# Shaping a nanobody against an anti-sigma factor antagonist

The target, an anti-sigma factor antagonist: MISHLTQGSLCAHYKGRKMLAEIRQREGIIVIRPTGRMIGAANAELRQQITEELEEHFEAPKVLFNLEAVTRMDSSGLGTLVSAHVTTSRKGGRTALVNAGAHIRNLLVLGRLMTVFETYETEDEAVLAMTAE

The starting binder, a nanobody (VHH): QVQLQESGGGLVQAGGSLRLSCAASGSISGAILLGWYRQAPGKLRELVAAIFGGDVTLYADSVKGRFTISRDNAKNTVYLQMNSLKAEDTAVYYCNALLEEDDSAYQYWGQGTQVTVSS

A model of the two together, with the target as the first chain:
Amino acid sequence: MISHLTQGSLCAHYKGRKMLAEIRQREGIIVIRPTGRMIGAANAELRQQITEELEEHFEAPKVLFNLEAVTRMDSSGLGTLVSAHVTTSRKGGRTALVNAGAHIRNLLVLGRLMTVFETYETEDEAVLAMTAE
Amino acid sequence: QVQLQESGGGLVQAGGSLRLSCAASGSISGAILLGWYRQAPGKLRELVAAIFGGDVTLYADSVKGRFTISRDNAKNTVYLQMNSLKAEDTAVYYCNALLEEDDSAYQYWGQGTQVTVSS
């Protein structure tokens, strides 16, 4: 029973944080903006959130990941992006990334995934490219 | 540091099946990516099938429904079951593992195994 109960506030050490993304729509594009570390089991709820959103889109969804707030990504995080791509492609849609930092870009190159995802420097550029058709 | 060895290639008639195996000299359970790639003469190496994050699979359109990637972590082995083979599947098939160690990612390739599909 010996714990940090006597300190209270110090036990605000969080043992892993649920990772959620802001999901919004912009000019018919589903913009998904995850925050923090996309690593380990923290991706489970994020994947569910994305899956539920995509289930409401039956024809050619346009999905844009804005990675500006992602500080780290591991295999589970990369798998989250690939899972969304697979679901989107099955529906005849397209998937793009913006604001991928150097670490994320390196994982994409090493995994030979640069041809899987369209990549853009900014959300404005991606939206322009994805709505021009 | 990690060595990958492919096996199971060979000559097979169109419509036939082959199962490729890739044995790793170390643990693959934490791999960022485990995959099979192929290269036909005069072409770039292309993705055939991959496993991400332990359970997410991606297949090239040309093999979807015919090929299945799987793994056995206890044996440190990745498999590619190839069914309904076609002449255009003729290529050298390579196993690849992308492993994260500390804050670095390291890519390992096997030496390749030839698959030849005759009409």

The site includes a helical stretch of the target carrying S75, S76, L78, G79, V82 and S83, preceded by a loop with R72 and D74. Nearby, target L107, L110 and G111 lie in a helix that leads into a loop with R112 and L113. Numbering is sequential along each chain and follows no antibody scheme.

All structures and outcomes here are computed rather than measured, so even a believable effect on binding remains a prediction. Each trial mutates the incumbent, the best binder so far, and is judged against it.

## First contacts in the three CDRs

Q: Binder L98, in CDR3, rests against target L110. What does L98F do?

A: The modelled interface deteriorates, and the starting design remains the incumbent. The variant cannot be placed reliably on the target, so its contacts are unknown. A rigid aromatic ring may fit poorly where leucine sits.

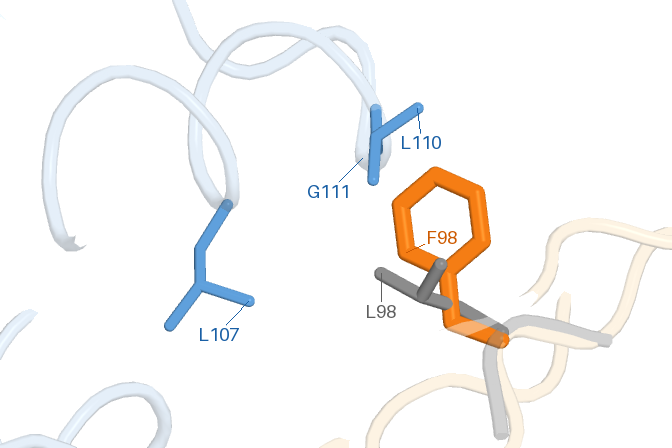
L98F laid onto the earlier design's pose near target L107, L110 and G111, with the old side chain gray, the new one orange and target residues blue. These views use one predicted model apiece and draw its polar contacts as dashes; the description keeps to bonds found in a majority of the models.

Q: Binder G53, in CDR2, grazes target S75 and S76, while binder D103, in CDR3, forms a salt bridge with target R72. How does G53R/D103M fare?

A: The pair is dropped because the modelled interface deteriorates. No dependable pose emerges. Crowding by arginine and loss of the charge pair are both plausible causes, and this trial cannot separate them.

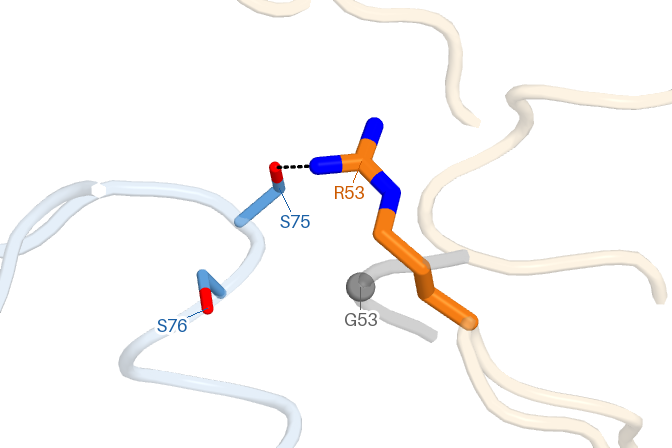
G53R beside target S75 and S76.

Q: In CDR1, binder L33 lies against target G111. What follows from L33N?

A: The modelled interface improves, and L33N is carried forward. The asparagine only brushes target S75 and G111, but the backbones of binder A31, I32 and G53 gain hydrogen bonds to target S75. Binder R45 also ceases to sit near the like charge of target R112. In exchange, binder Y37 loses its hydrogen bond to target G111, and binder D55 its salt bridge to target R47. Replacing leucine probably lets the loops settle differently around the target serine.

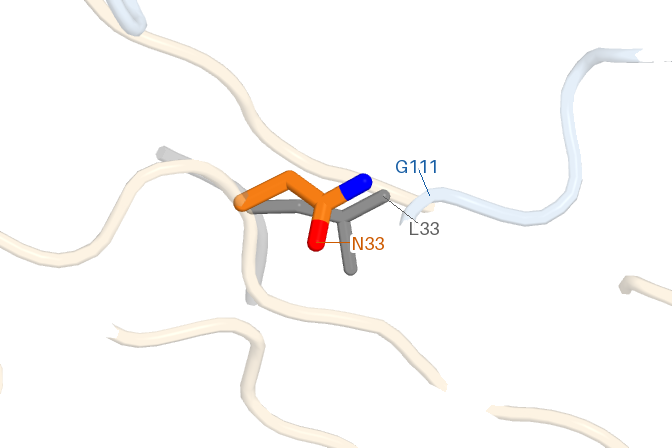
L33N beside target G111.

Q: The backbone of binder G53 now hydrogen-bonds with target S75, including that residue's main chain. What is the effect of G53Y?

A: The modelled interface deteriorates sharply, and the variant has no trustworthy placement. With the chains so close, there may be too little room for a tyrosine ring.

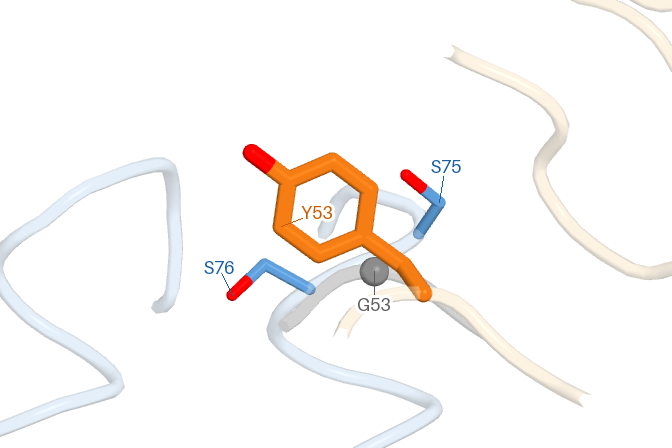
G53Y beside target S75 and S76.

## The helical face and its charged rim

Q: Binder F52, in CDR2, covers target L78, G79, V82 and L113. Binder A105, in CDR3, makes only glancing contact with target L107 and L110. What happens with F52A/A105N?

A: Here the modelled interface deteriorates, leaving the pose uncertain. Stripping an aromatic ring from a hydrophobic patch is a likely cause, although a polar asparagine near the target leucines could also contribute.

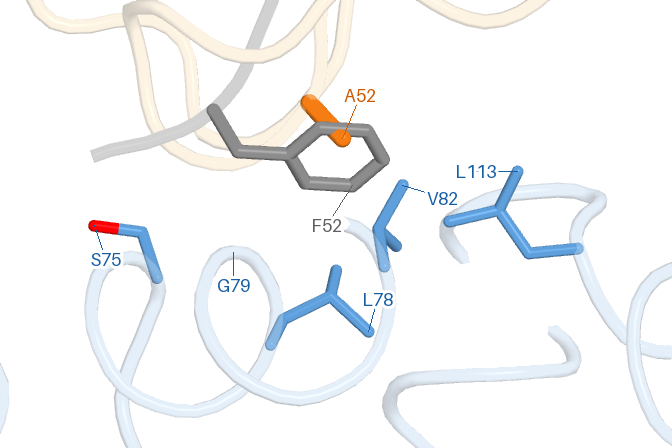
F52A with target S75, L78, G79, V82 and L113.

Q: Binder E100, in CDR3, makes a salt bridge with target R72. How does E100Y compare?

A: A large deterioration of the modelled interface follows, with no reliable pose to inspect. Tyrosine is bulky and neutral, which suggests that the acid's pairing with the target arginine matters, though poor fit of the ring is also possible.

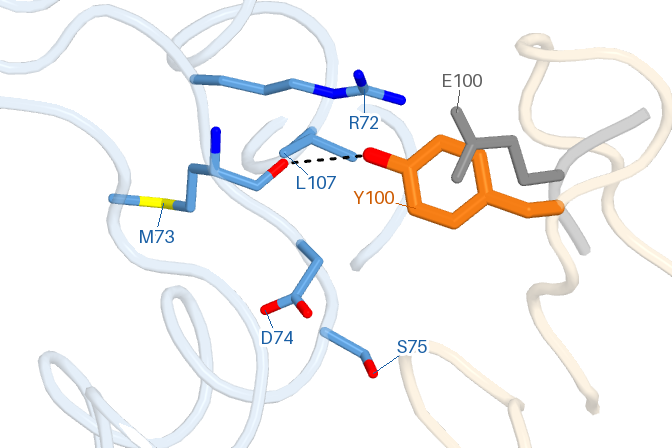
E100Y with target R72, M73, D74, S75 and L107.

Q: Binder G54, in CDR2, just reaches target R47. What does G54L bring?

A: The modelled interface deteriorates, so the incumbent still carries only L33N. Leucine finds no lasting partner. Binder D55 regains its salt bridge to target R47, but binder I32 loses its hydrogen bond to target S75 and its contact with target L107, and binder F52 leaves target G79. The loops appear to shift, trading central contacts for one at the edge.

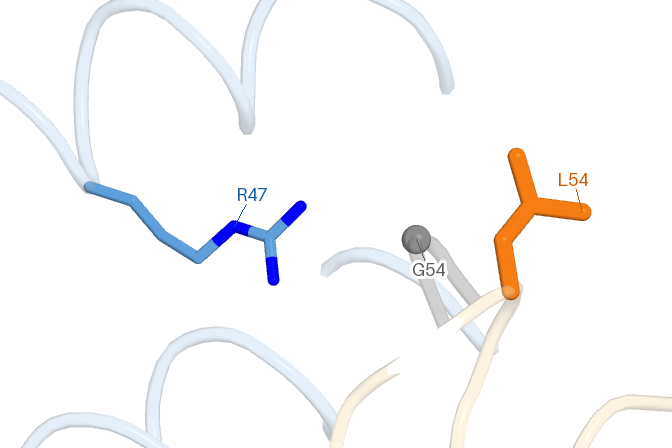
G54L beside target R47.

## Around target S75 and G111

Q: Binder I32, in CDR1, touches target L107 and hydrogen-bonds through its backbone to target S75. What comes of I32L?

A: With this mutation the modelled interface improves, making I32L/L33N the incumbent. Leucine keeps the backbone hydrogen bond and leans on target D74 instead of target L107. The two side chains are the same size, so the benefit probably comes from shape, as leucine branches farther from the backbone.

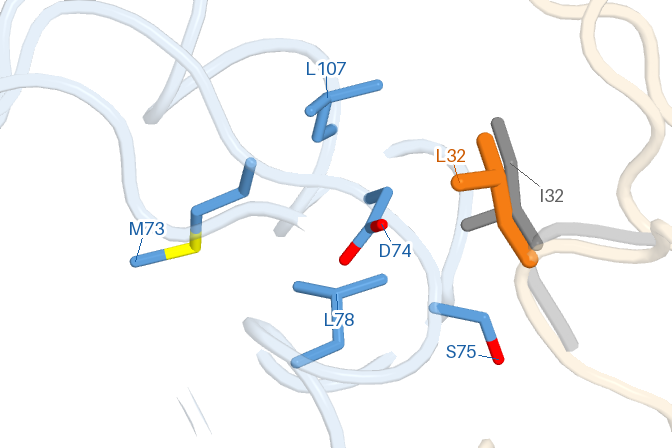
I32L with target M73, D74, S75, L78 and L107.

Q: In this incumbent, binder N33 hydrogen-bonds to the backbone of target G111. What does N33S do?

A: The modelled interface deteriorates, and asparagine stays. Serine holds no consistent contact. Binder A31 and L32 lose their backbone hydrogen bonds to target S75, and binder F52 loses target L78. New packing of binder L32 against target S75 and a salt bridge from binder D103 to target R72 do not compensate. Serine may be too short to reach the target and steady CDR1.

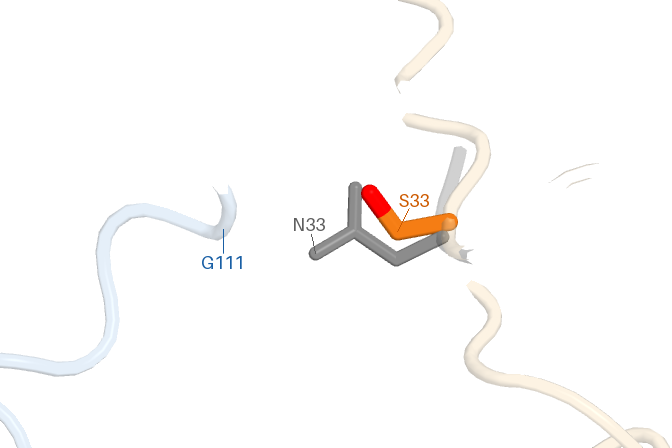
N33S beside target G111.

Q: Binder G53 still holds target S75 through backbone hydrogen bonding. How does G53I fare?

A: The modelled interface deteriorates severely. No convincing arrangement of the complex is found. Isoleucine branches right beside the backbone, where it plausibly obstructs the close approach to the target serine.

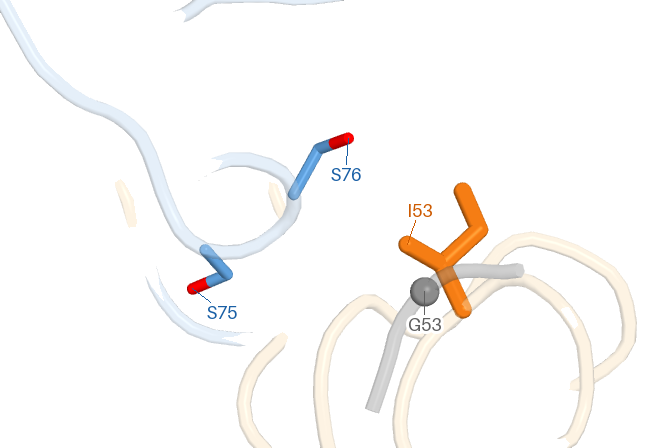
G53I beside target S75 and S76.

Q: Binder L32 lies against target D74, and the backbones of binder L32 and G53 both bond to target S75. What is the result of L32W/G53R?

A: The modelled interface deteriorates by a wide margin, and I32L/L33N remains the incumbent. The pose is too uncertain to read. Two large side chains may overcrowd the region around target S75, but neither can be blamed alone.

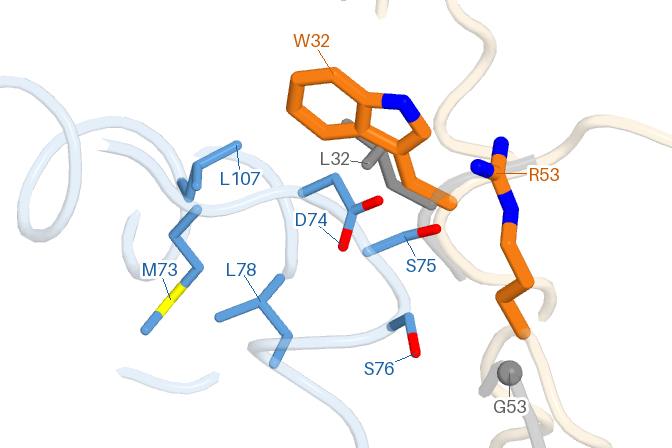
L32W/G53R with target M73, D74, S75, S76, L78 and L107.

## From target V82 across to L110 and R112

Q: Binder V56, in CDR2, sits against target G79, V82 and S83. What happens with V56A?

A: The modelled interface is about as good as before, and the mutation is not kept. Alanine still meets target G79 and V82 but misses target S83, while binder L58 loses contact with target V82. Those lost contacts seem to contribute little.

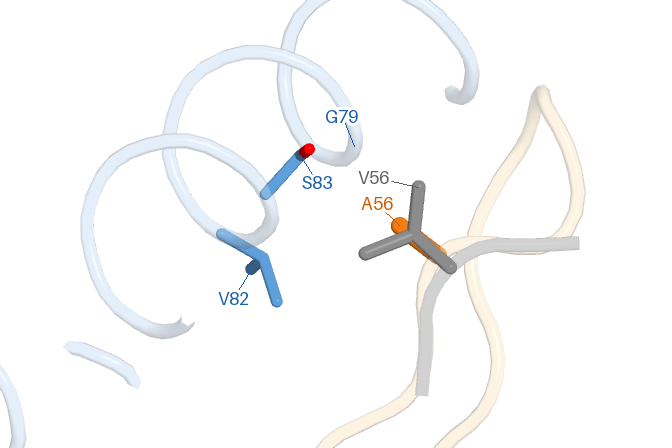
V56A with target G79, V82 and S83.

Q: Binder Q107, in CDR3, rests on target L110 and hydrogen-bonds to its backbone. What does Q107N change?

A: The modelled interface improves, and the incumbent becomes I32L/L33N/Q107N. Asparagine keeps the hydrogen bond and gives up the packing. A shorter, less flexible amide may make the same bond at lower cost, but the contacts alone do not explain the gain.

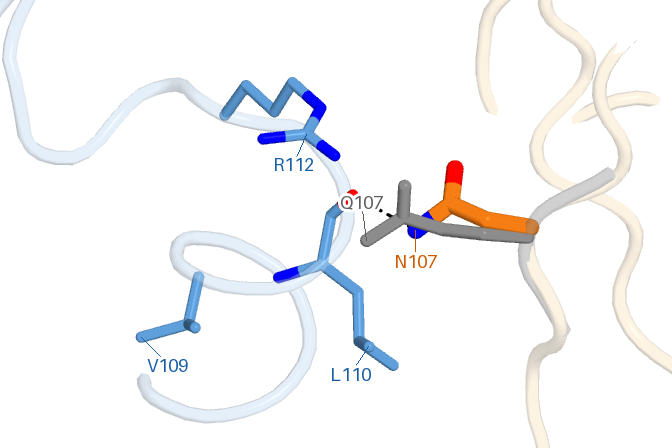
Q107N with target V109, L110 and R112.

Q: Binder G53 bonds through its backbone to target S75, and binder A105 skims target L107 and L110. How does G53Q/A105M compare?

A: The modelled interface holds roughly level, so the incumbent stays. Glutamine retains a backbone hydrogen bond to target S75, though not the one between main chains, and lies against target S75 and S76. Methionine reaches target N106, L107 and L110, and binder L32 gains contact with target L107. Binder position 53 can therefore hold a side chain, perhaps because glutamine is flexible, neutral and slender near the backbone. Each mutation may be harmless, or one may offset the other.

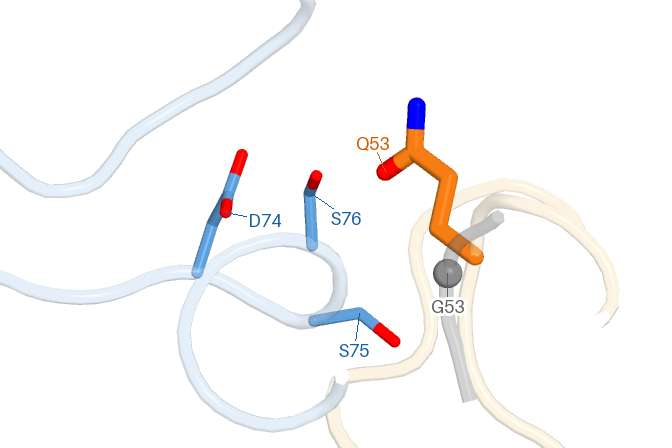
G53Q with target D74, S75 and S76.

Q: Binder N33 hydrogen-bonds to the backbone of target G111, whereas binder D55, in CDR2, has no stable partner on the target. What follows from N33M/D55G?

A: Together they improve the modelled interface, and both join the incumbent. Methionine lies against target G111 in place of the hydrogen bond, and glycine makes no persistent contact. Unbranched methionine may fit better than the original leucine while reaching farther than serine. Glycine might instead help by relaxing CDR2, so the credit cannot be divided.

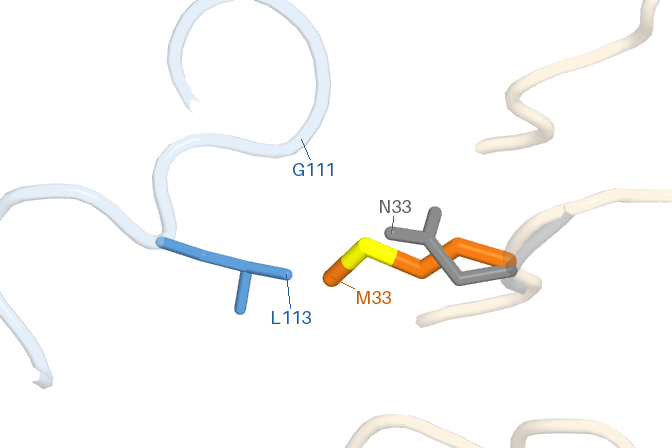
N33M with target G111 and L113.

Q: Binder L98 still rests against target L110. What is the effect of L98R?

A: The modelled interface deteriorates greatly, and leucine is retained. Arginine hydrogen-bonds to the backbone of target L110 and touches target L110 and R112, bringing its positive charge close to the latter's. Binder N107 loses its hydrogen bond to target L110, binder L32 moves from target D74 to L107, and binder A105 gains contact with target L110. Charge repulsion and the displaced hydrogen bond probably outweigh the additions.

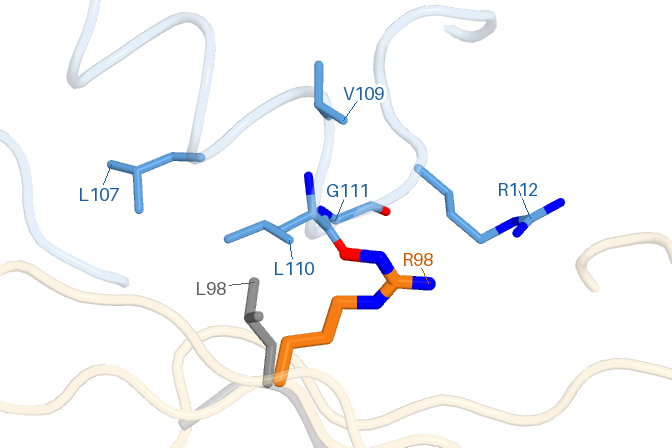
L98R with target L107, V109, L110, G111 and R112.

## The interface as a whole

The best design carries I32L/L33M/D55G/Q107N. Its modelled interface is greatly improved over the start and is predicted with confidence.

Its sequence: QVQLQESGGGLVQAGGSLRLSCAASGSISGALMLGWYRQAPGKLRELVAAIFGGGVTLYADSVKGRFTISRDNAKNTVYLQMNSLKAEDTAVYYCNALLEEDDSAYNYWGQGTQVTVSS

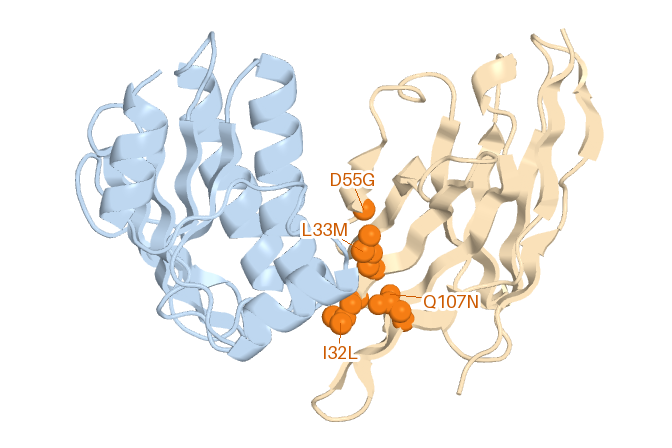
The final complex, with the target pale blue, the binder pale orange and side chains that differ from the start as orange spheres.

The predictions favor a binder that brings the backbones of its residues 31, 32 and 53 close enough to hydrogen-bond with target S75. Leucine is preferred to isoleucine at binder position 32. Glycine suits binder position 53, although glutamine is tolerated alongside A105M. At binder position 33, facing target G111, asparagine does better than leucine or serine, and methionine does better still when accompanied by D55G.

The favored design also covers the target's hydrophobic surfaces, with aromatic binder F52 over target L78, G79, V82 and L113, and aliphatic binder L98 on target L110. Binder position 56 accepts valine or alanine. Acidic binder E100 pairs with target R72, and the short amide of binder N107 bonds to the backbone of target L110. Target R112 is held by hydrogen bonds with binder Y37, N96 and N107 and by the rings of binder Y37 and W109, although of these only position 107 is varied.

In the binder, the predictions argue against tyrosine or isoleucine at 53, leucine at 54, phenylalanine or arginine at 98, and exchanging the acid at 100 for tyrosine. They favor side chains that leave room for close backbone contact around target S75 and keep positive charge away from target R112.